A minibinder against an actinomycete ASCH domain protein

The starting design is a 70-residue minibinder with three helices and a C-terminal tail, set against an ASCH domain-containing protein from Actinomycetes. All structures and binding effects here come from computation, not measurement.

Target: MPVAEFATPGPLRDRLVQLIRSGAKTGTSSLLGDYDAEGQPLPRLGECQALIDSTGRVVATLEITEVATMRLAEVPWEHVLAEGEGHRSVAQWREAHEEFWTAAPPEACAEVPGRDVDDDTLVVLERFRLLPDPVK

Starting design: SLEAERQFYLRFLEGMIEAIEQAPSDPELREELKEAEEAYEALKKAEGEELVEMIAFVRRRFRSGNPFKI

Predicted starting complex, target first:
Amino acid sequence: MPVAEFATPGPLRDRLVQLIRSGAKTGTSSLLGDYDAEGQPLPRLGECQALIDSTGRVVATLEITEVATMRLAEVPWEHVLAEGEGHRSVAQWREAHEEFWTAAPPEACAEVPGRDVDDDTLVVLERFRLLPDPVK
Amino acid sequence: SLEAERQFYLRFLEGMIEAIEQAPSDPELREELKEAEEAYEALKKAEGEELVEMIAFVRRRFRSGNPFKI
């Protein structure tokens, strides 16, 4: 079962984790090139992932309900809404995501070159649902 | 410290075990559950170099490699 890491640990991860746990965030985006750099397969439909918080603890289980790859310029408004982060347009969403993707490489990908993004950059879009907590 | 890392990965494995138990069961997840439980018990008992090796194994086997999402 893969872990699901949102942003880097800190205020942004804390906010994204809260949005997921509240049900407001049901979608996410990542760069296709990061999967290639790590030698990792894309997420599969029905795959479960362990959501981790800023302390590195597992706090929920997610199930992948949709996976698509497309050009950054083609990301639809419906996906931006599913991400649940409060963006008022695709353009605002894109500016925030480009800022994140260009600002720092993931620590797990220390050898990945600085990520320059444009209209033709391929992104991986995922939809997911939160699985219920175990009931005794 | 090394003891702090042991405690961190013990709690991480507890969470992974719970997550695997919540997911729809399949043969691969049943095997992973068994591995996670065995790693948990081994990590509790490990000392010195064995502890360093167990922490590295748990990190590599269970926490590796996915791209960050937003």

The binder's first helix lies across target M1, V3, A50, V58 and T61, and its second helix also meets target M1. The tail runs along the target's N-terminal segment, where binder K69 pairs backbones with target E5 and A7. Binder I70 ends the chain among target L16, H97, F100 and W101. Each round modifies the best design so far, the baseline, and every substitution is in the binder.

Round 1. G15->S/F62->D/F68->Y changes a first-helix glycine grazing target V58, a third-helix phenylalanine grazing target M1 and V3, and a tail residue against target E5 and P106. These substitutions sharply reduce predicted affinity. S15 hydrogen-bonds to the backbone of target V58 and Y68 reaches target F100, but binder Q22, A23 and E32 lose contacts. The charge of D62 beside nonpolar target V3 and I52 is one suspect, though no change is isolated.

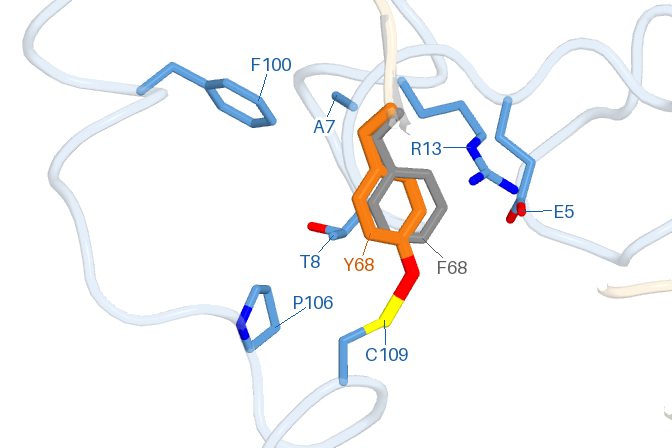
F68->Y near target E5, F100 and P106, with the old side chain gray, the new one orange and target residues blue. Dashes in these pictures mark polar contacts in a single prediction; some don't hold up in repeat predictions, and the text doesn't count them.

Round 2. K69->T replaces the tail lysine that hydrogen-bonds to target Q49 and forms a salt bridge with target E126. Modeled binding appears essentially unaffected, and the baseline stays. T69 keeps the backbone pairing and hydrogen-bonds to target T28 and S29, which may compensate for the lysine's lost bonds.

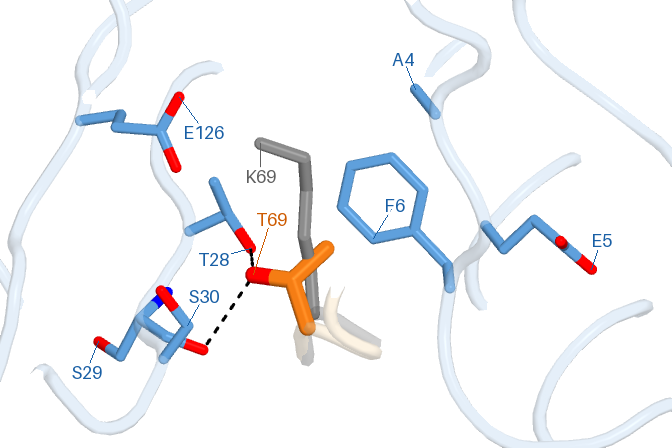
K69->T with target T28, S29 and E126.

Round 3. A19->Q/N66->D/P67->D alters a first-helix alanine against target T61, a tail asparagine bonded to the backbone of target V3, and a proline on target D34 and Y35. The resulting binder is predicted to grip far less firmly, and no reliable pose emerges. Aspartates may be repelled by this acidic surface, or glutamine may crowd the helix.

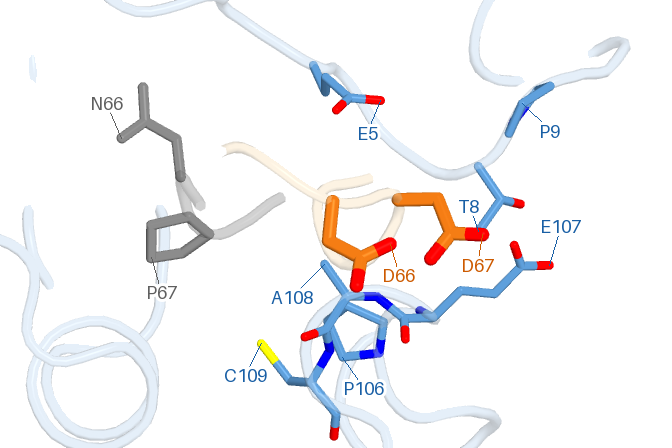
P67->D and N66->D, overlaid on the earlier pose, with target E5, T8 and E107.

Round 4. G65->R adds a side chain where the tail only brushes target E38 and Q40. The computed binding call is a gain, and this becomes the baseline. R65 lies against target P2, Y35 and P43, hydrogen-bonds to target Q40 and forms a salt bridge with target E47. A long cationic side chain seems well suited to this previously unfilled, acidic site. Binder F62 and S64 also engage target V3.

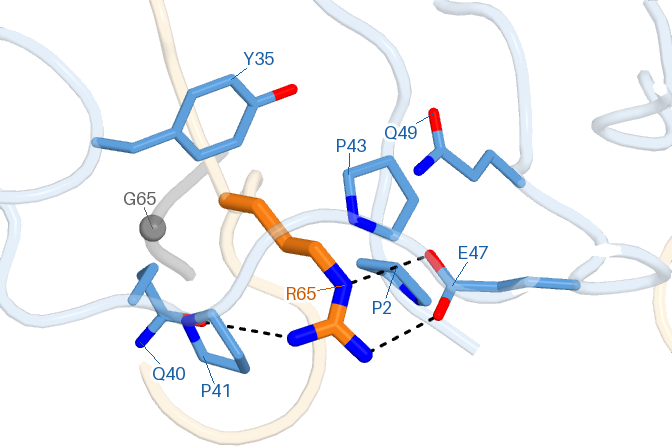
G65->R with target Y35, Q40 and E47, the old binder overlaid on the new pose.

Round 5. S64->I replaces a tail serine that touches target V3 and hydrogen-bonds to target E5. The predicted outcome for engagement is a loss, so the serine stays. I64 makes only glancing contact, and binder R65 leaves target P2 and Y35. The branched side chain may disturb the local path of the tail.

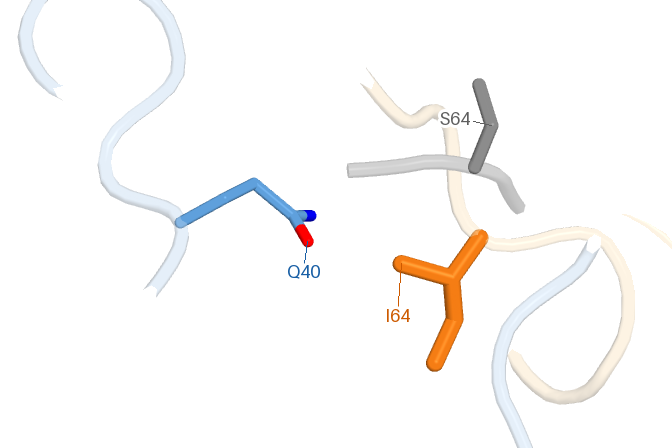
S64->I near target Q40, the old binder overlaid on the new pose.

Round 6. M16->Y/F62->V/R65->N changes a first-helix methionine on target M1 and A50, the residue pairing backbones with target V3, and the arginine at target E47. When this is modeled, the complex is destabilized. Y16 bonds to the backbone of target M1 but leaves A50, V62 hardly reaches the target, and N65 retains only target Q40. Losing the arginine plausibly contributes, but the effects cannot be separated.

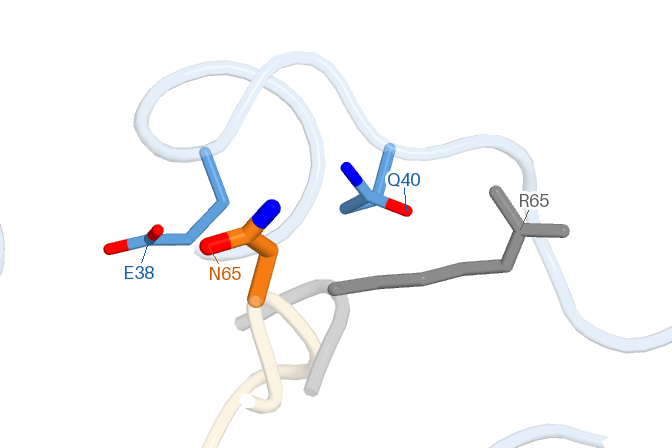
R65->N with target E38 and Q40, the old binder overlaid on the new pose.

Round 7. M16->I/I20->V/F62->I puts beta-branched residues at first-helix positions touching target M1, and at the position paired with target V3. The substitutions reduce predicted affinity. I16 moves to target V58, V20 stays on target M1, and binder R63 takes over the backbone pairing. Beta-branched residues tend to suit helices poorly, which may be part of the cost.

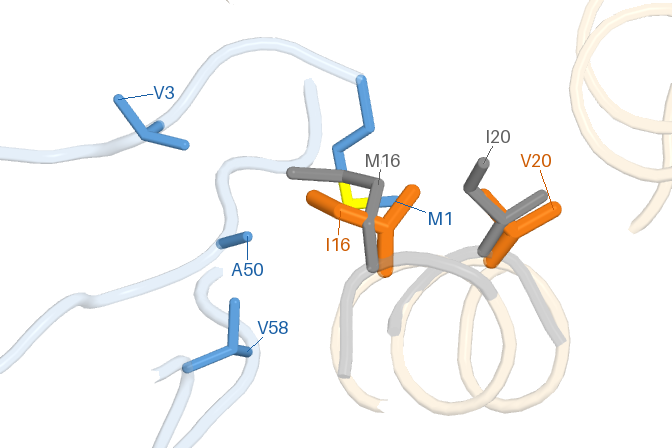
M16->I and I20->V with target M1, V3, A50 and V58.

Round 8. E32->M/R63->L/R65->N replaces a second-helix glutamate bonded to the backbone of target M1, a tail arginine skimming target P2, V3 and Q40, and the arginine at target E47. This appears to impair modeled binding severely. L63 settles on target V3 and E5, but the bonds to target M1 and E47 vanish, and the pose shifts, taking binder F12, A19 and I20 off their partners. The lost polar bonds may have helped hold the binder in register.

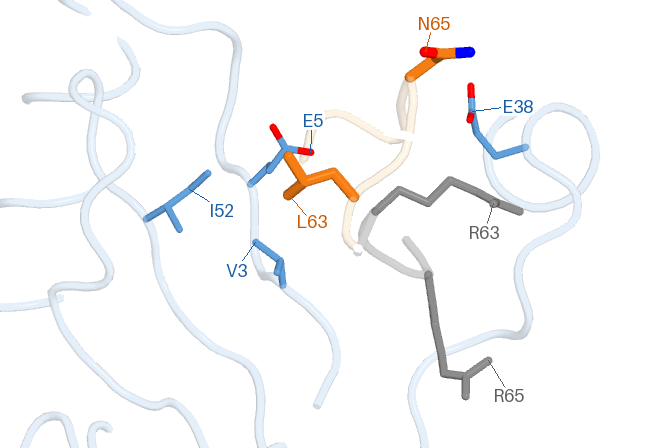
R65->N and R63->L with target V3, E5 and E38, the old binder overlaid on the new pose.

Round 9. I70->L swaps the terminal residue, which sits among target A7, L16, H97 and F100. The variant is predicted to grip about as firmly as the baseline, which is kept. L70 loses target L16 but preserves the other packing and the backbone bonds to target T28 and S29. The pocket apparently accepts either aliphatic shape.

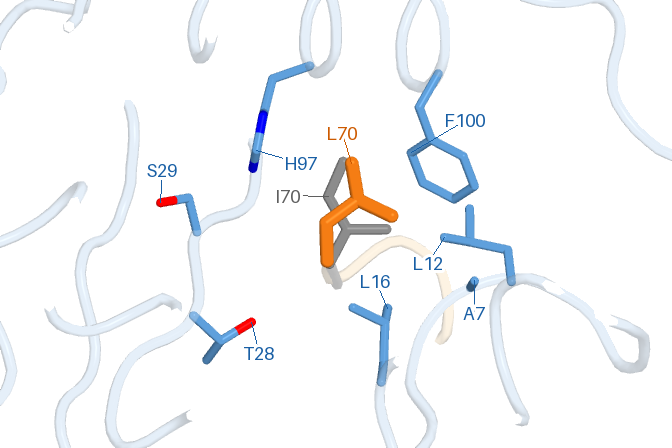
I70->L with target A7, L16, H97 and F100.

Round 10. F62->L alone changes the third-helix residue whose backbone pairs with target V3. The computed call is a loss. L62 has no persistent target contact, and the pairing passes to binder R63. Since the phenylalanine ring did little at the interface, it may instead support the binder where the tail emerges. That would fit the earlier losses involving aspartate, valine and isoleucine here.

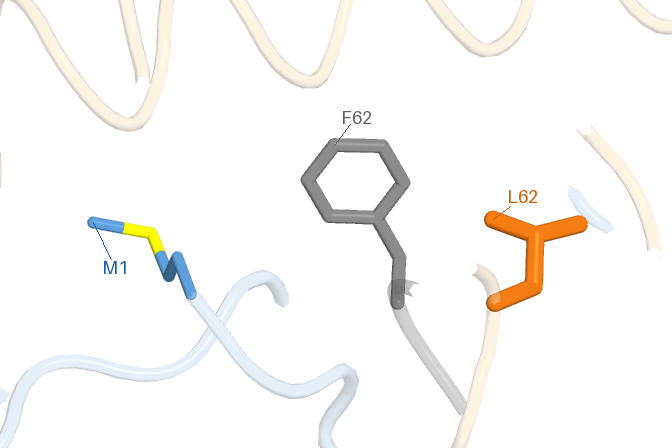
F62->L near target M1.

Round 11. F8->H/E32->L/R63->E changes the first-helix residue against target G56, the glutamate bonded to target M1, and the arginine skimming target P2, V3 and Q40. Predicted engagement suffers a large loss, with no dependable pose to inspect. As in round 8, both E32 and R63 are gone, and the added negative charge may suit the acidic target poorly.

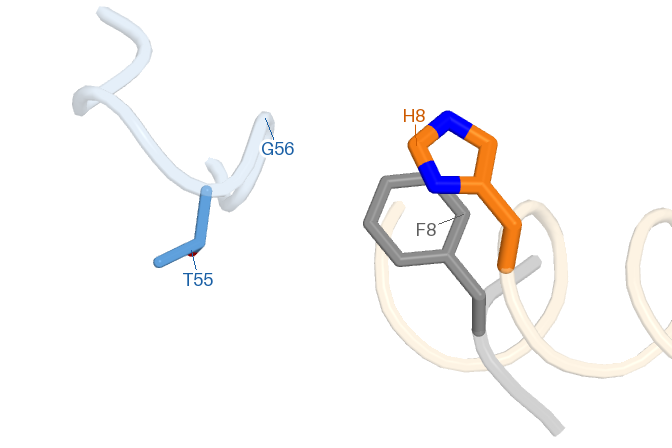
F8->H with target T55 and G56.

Round 12. F8->H/N66->R/F68->L again changes the residue at target G56, together with tail residues now touching target S30 and Y35 (binder N66) and target D34 (binder F68). The modeled complex is stabilized, and all three substitutions enter the baseline. H8 stays on target G56, L68 rests on target E5 and A7, and R66 forms the salt bridge with target E47, while binder R63 forms one with target E5. Better charge matching is a possible reason, but no single substitution can be credited.

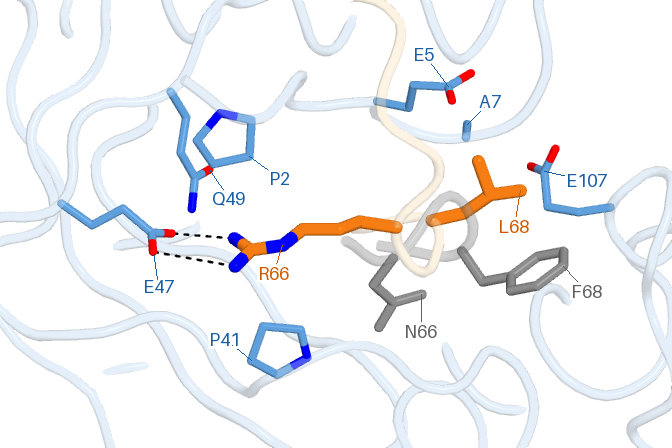
F68->L and N66->R with target P2, E5, A7 and E47.

Round 13. P24->L replaces a loop proline after the first helix that lies only loosely against target C48, E63 and L131. The substitution greatly reduces predicted affinity. L24 makes no lasting target contact, and the contacts do not explain so large an effect. Proline may be needed to shape the turn.

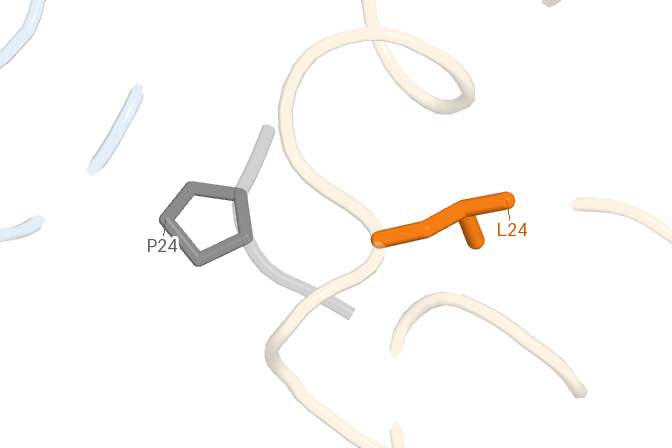
P24->L, the old binder overlaid on the new pose, with no target residue close enough to draw.

Round 14. Q22->M/S64->L/L68->F changes a first-helix residue on target T61, P132 and P134, the serine bonded to the backbone of target V3, and the leucine on target E5 and A7. Modeled binding appears about the same, and the baseline stands. M22 reaches target L131 and F68 extends to target F100 and C109, while L64 gives up the hydrogen bond and binder R66 loses target E47. Gains and losses may cancel.

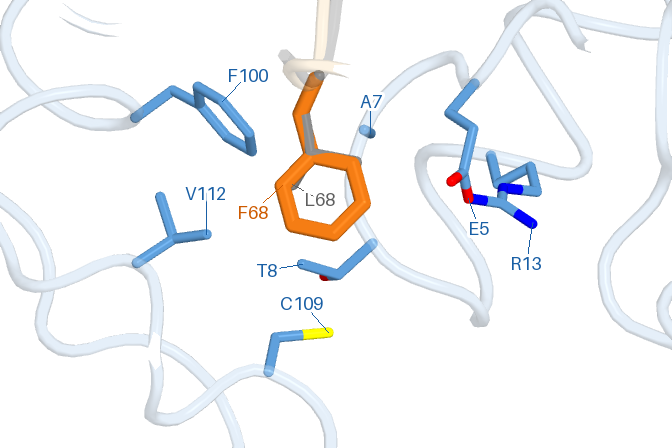
L68->F with target E5, A7, F100 and C109.

Round 15. R66->N restores the original asparagine, removing the arginine's contacts with target P2, Q40 and E47. This binder is predicted to hold the target about as firmly, so R66 remains. N66 hydrogen-bonds to the backbone of target V3 instead. The salt bridge thus looks replaceable, and probably does not by itself explain round 12.

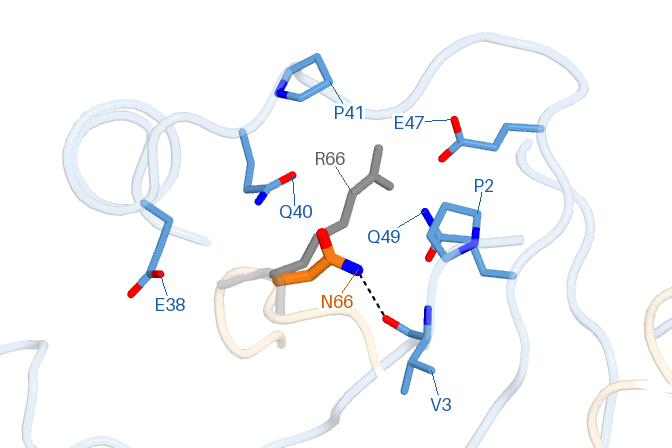
R66->N with target P2, V3, Q40 and E47.

Round 16. P67->L replaces the tail proline resting on target D34, Y35 and E38. The computed call is a large loss. L67 still touches target D34 and Y35, but binder S64 loses its bond to target V3, and binder R66 swings from target E47 to E5. The proline ring likely sets a bend that positions its neighbors, which would also fit round 3.

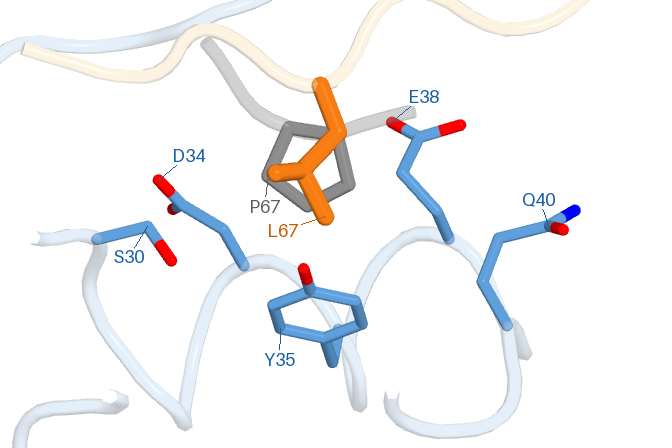
P67->L with target D34, Y35 and E38.

Round 17. E18->F changes a first-helix glutamate against target P134. Predicted engagement is essentially unchanged, and the substitution is not kept. F18 touches the same proline and nothing more, suggesting that this peripheral position is indifferent to the choice of charge or ring.

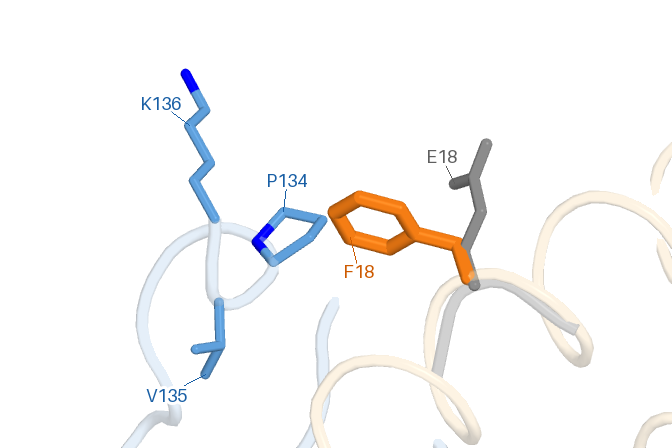
E18->F with target P134, V135 and K136.

Round 18. A19->L enlarges the first-helix alanine facing target T61. In the model, the complex is strongly destabilized. L19 adds contacts with target M1, A50 and V58, but binder M16 leaves target A50 and binder A23 leaves target C48. The larger side chain probably wedges the helix away, as glutamine may have done in round 3.

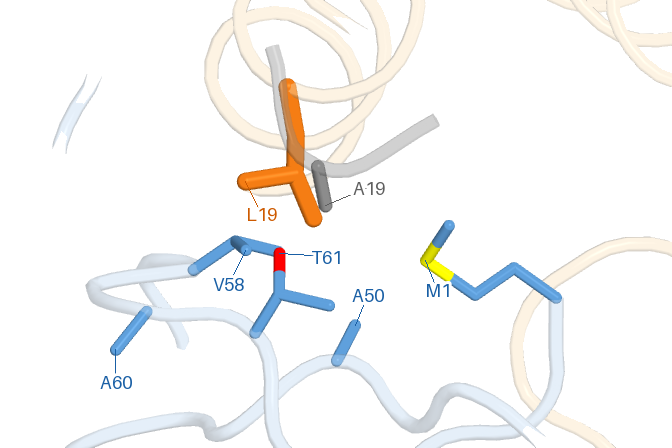
A19->L with target M1, A50, V58 and T61.

Round 19. K69->I replaces the lysine that lies on target A4, F6 and T28 and forms a salt bridge with target E126. The substitution reduces predicted affinity. I69 keeps the backbone pairing and target F6, but loses the rest. Threonine is also branched and uncharged, yet was tolerated, so the likely problem is that isoleucine offers no polar group in exchange.

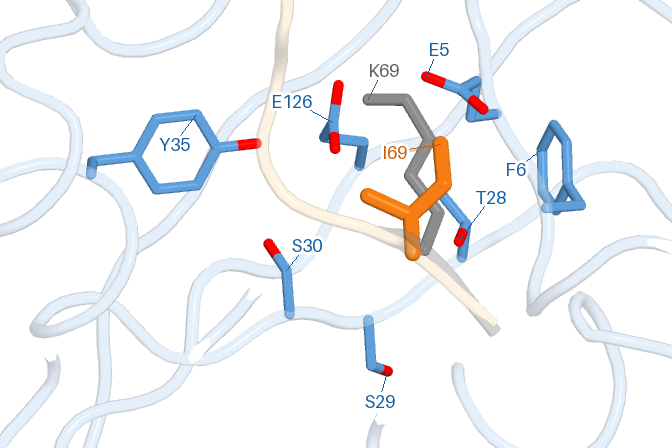
K69->I with target F6, T28 and E126.

The best design is the one from round 12, carrying F8->H/G65->R/N66->R/F68->L. It is predicted to bind far better than the start, with a confidently modeled interface.

Final design: SLEAERQHYLRFLEGMIEAIEQAPSDPELREELKEAEEAYEALKKAEGEELVEMIAFVRRRFRSRRPLKI

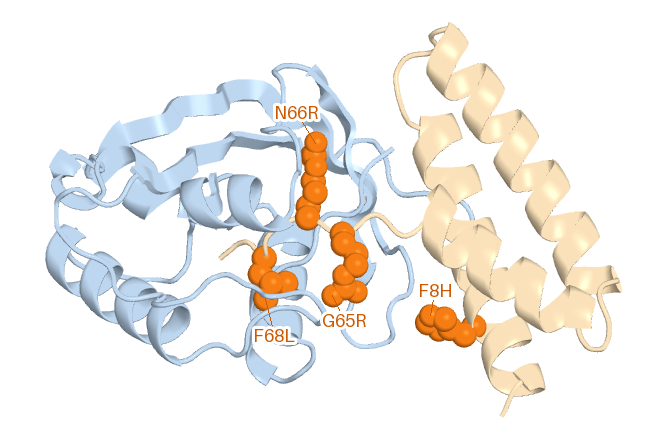
The final complex, with the target pale blue, the binder pale orange and side chains that differ from the start as orange spheres.

The predictions favor a close-fitting first helix and a well-shaped, positively charged tail. On the helix, binder F12, M16 and I20 supply nonpolar packing around target M1, V3, A50 and V58, while position 19 is best kept small against target T61. In the tail, arginine is favored over glycine at 65, although its final contact is only a backbone bond to target Q40, with binder R66 and R63 meeting target E47 and E5. Position 66 also accepts asparagine. Position 69 pairs backbones with the target and prefers a side chain capable of polar bonds, lysine or threonine. Position 70 takes isoleucine or leucine in the pocket at target H97 and F100.

The models also favor keeping binder P24, F62 and P67, probably for shape, and S64 over isoleucine. Bulk at 19 and a purely nonpolar residue at 69 are best avoided. So are acidic residues in the tail and the loss of binder E32, though those were tested only in combination.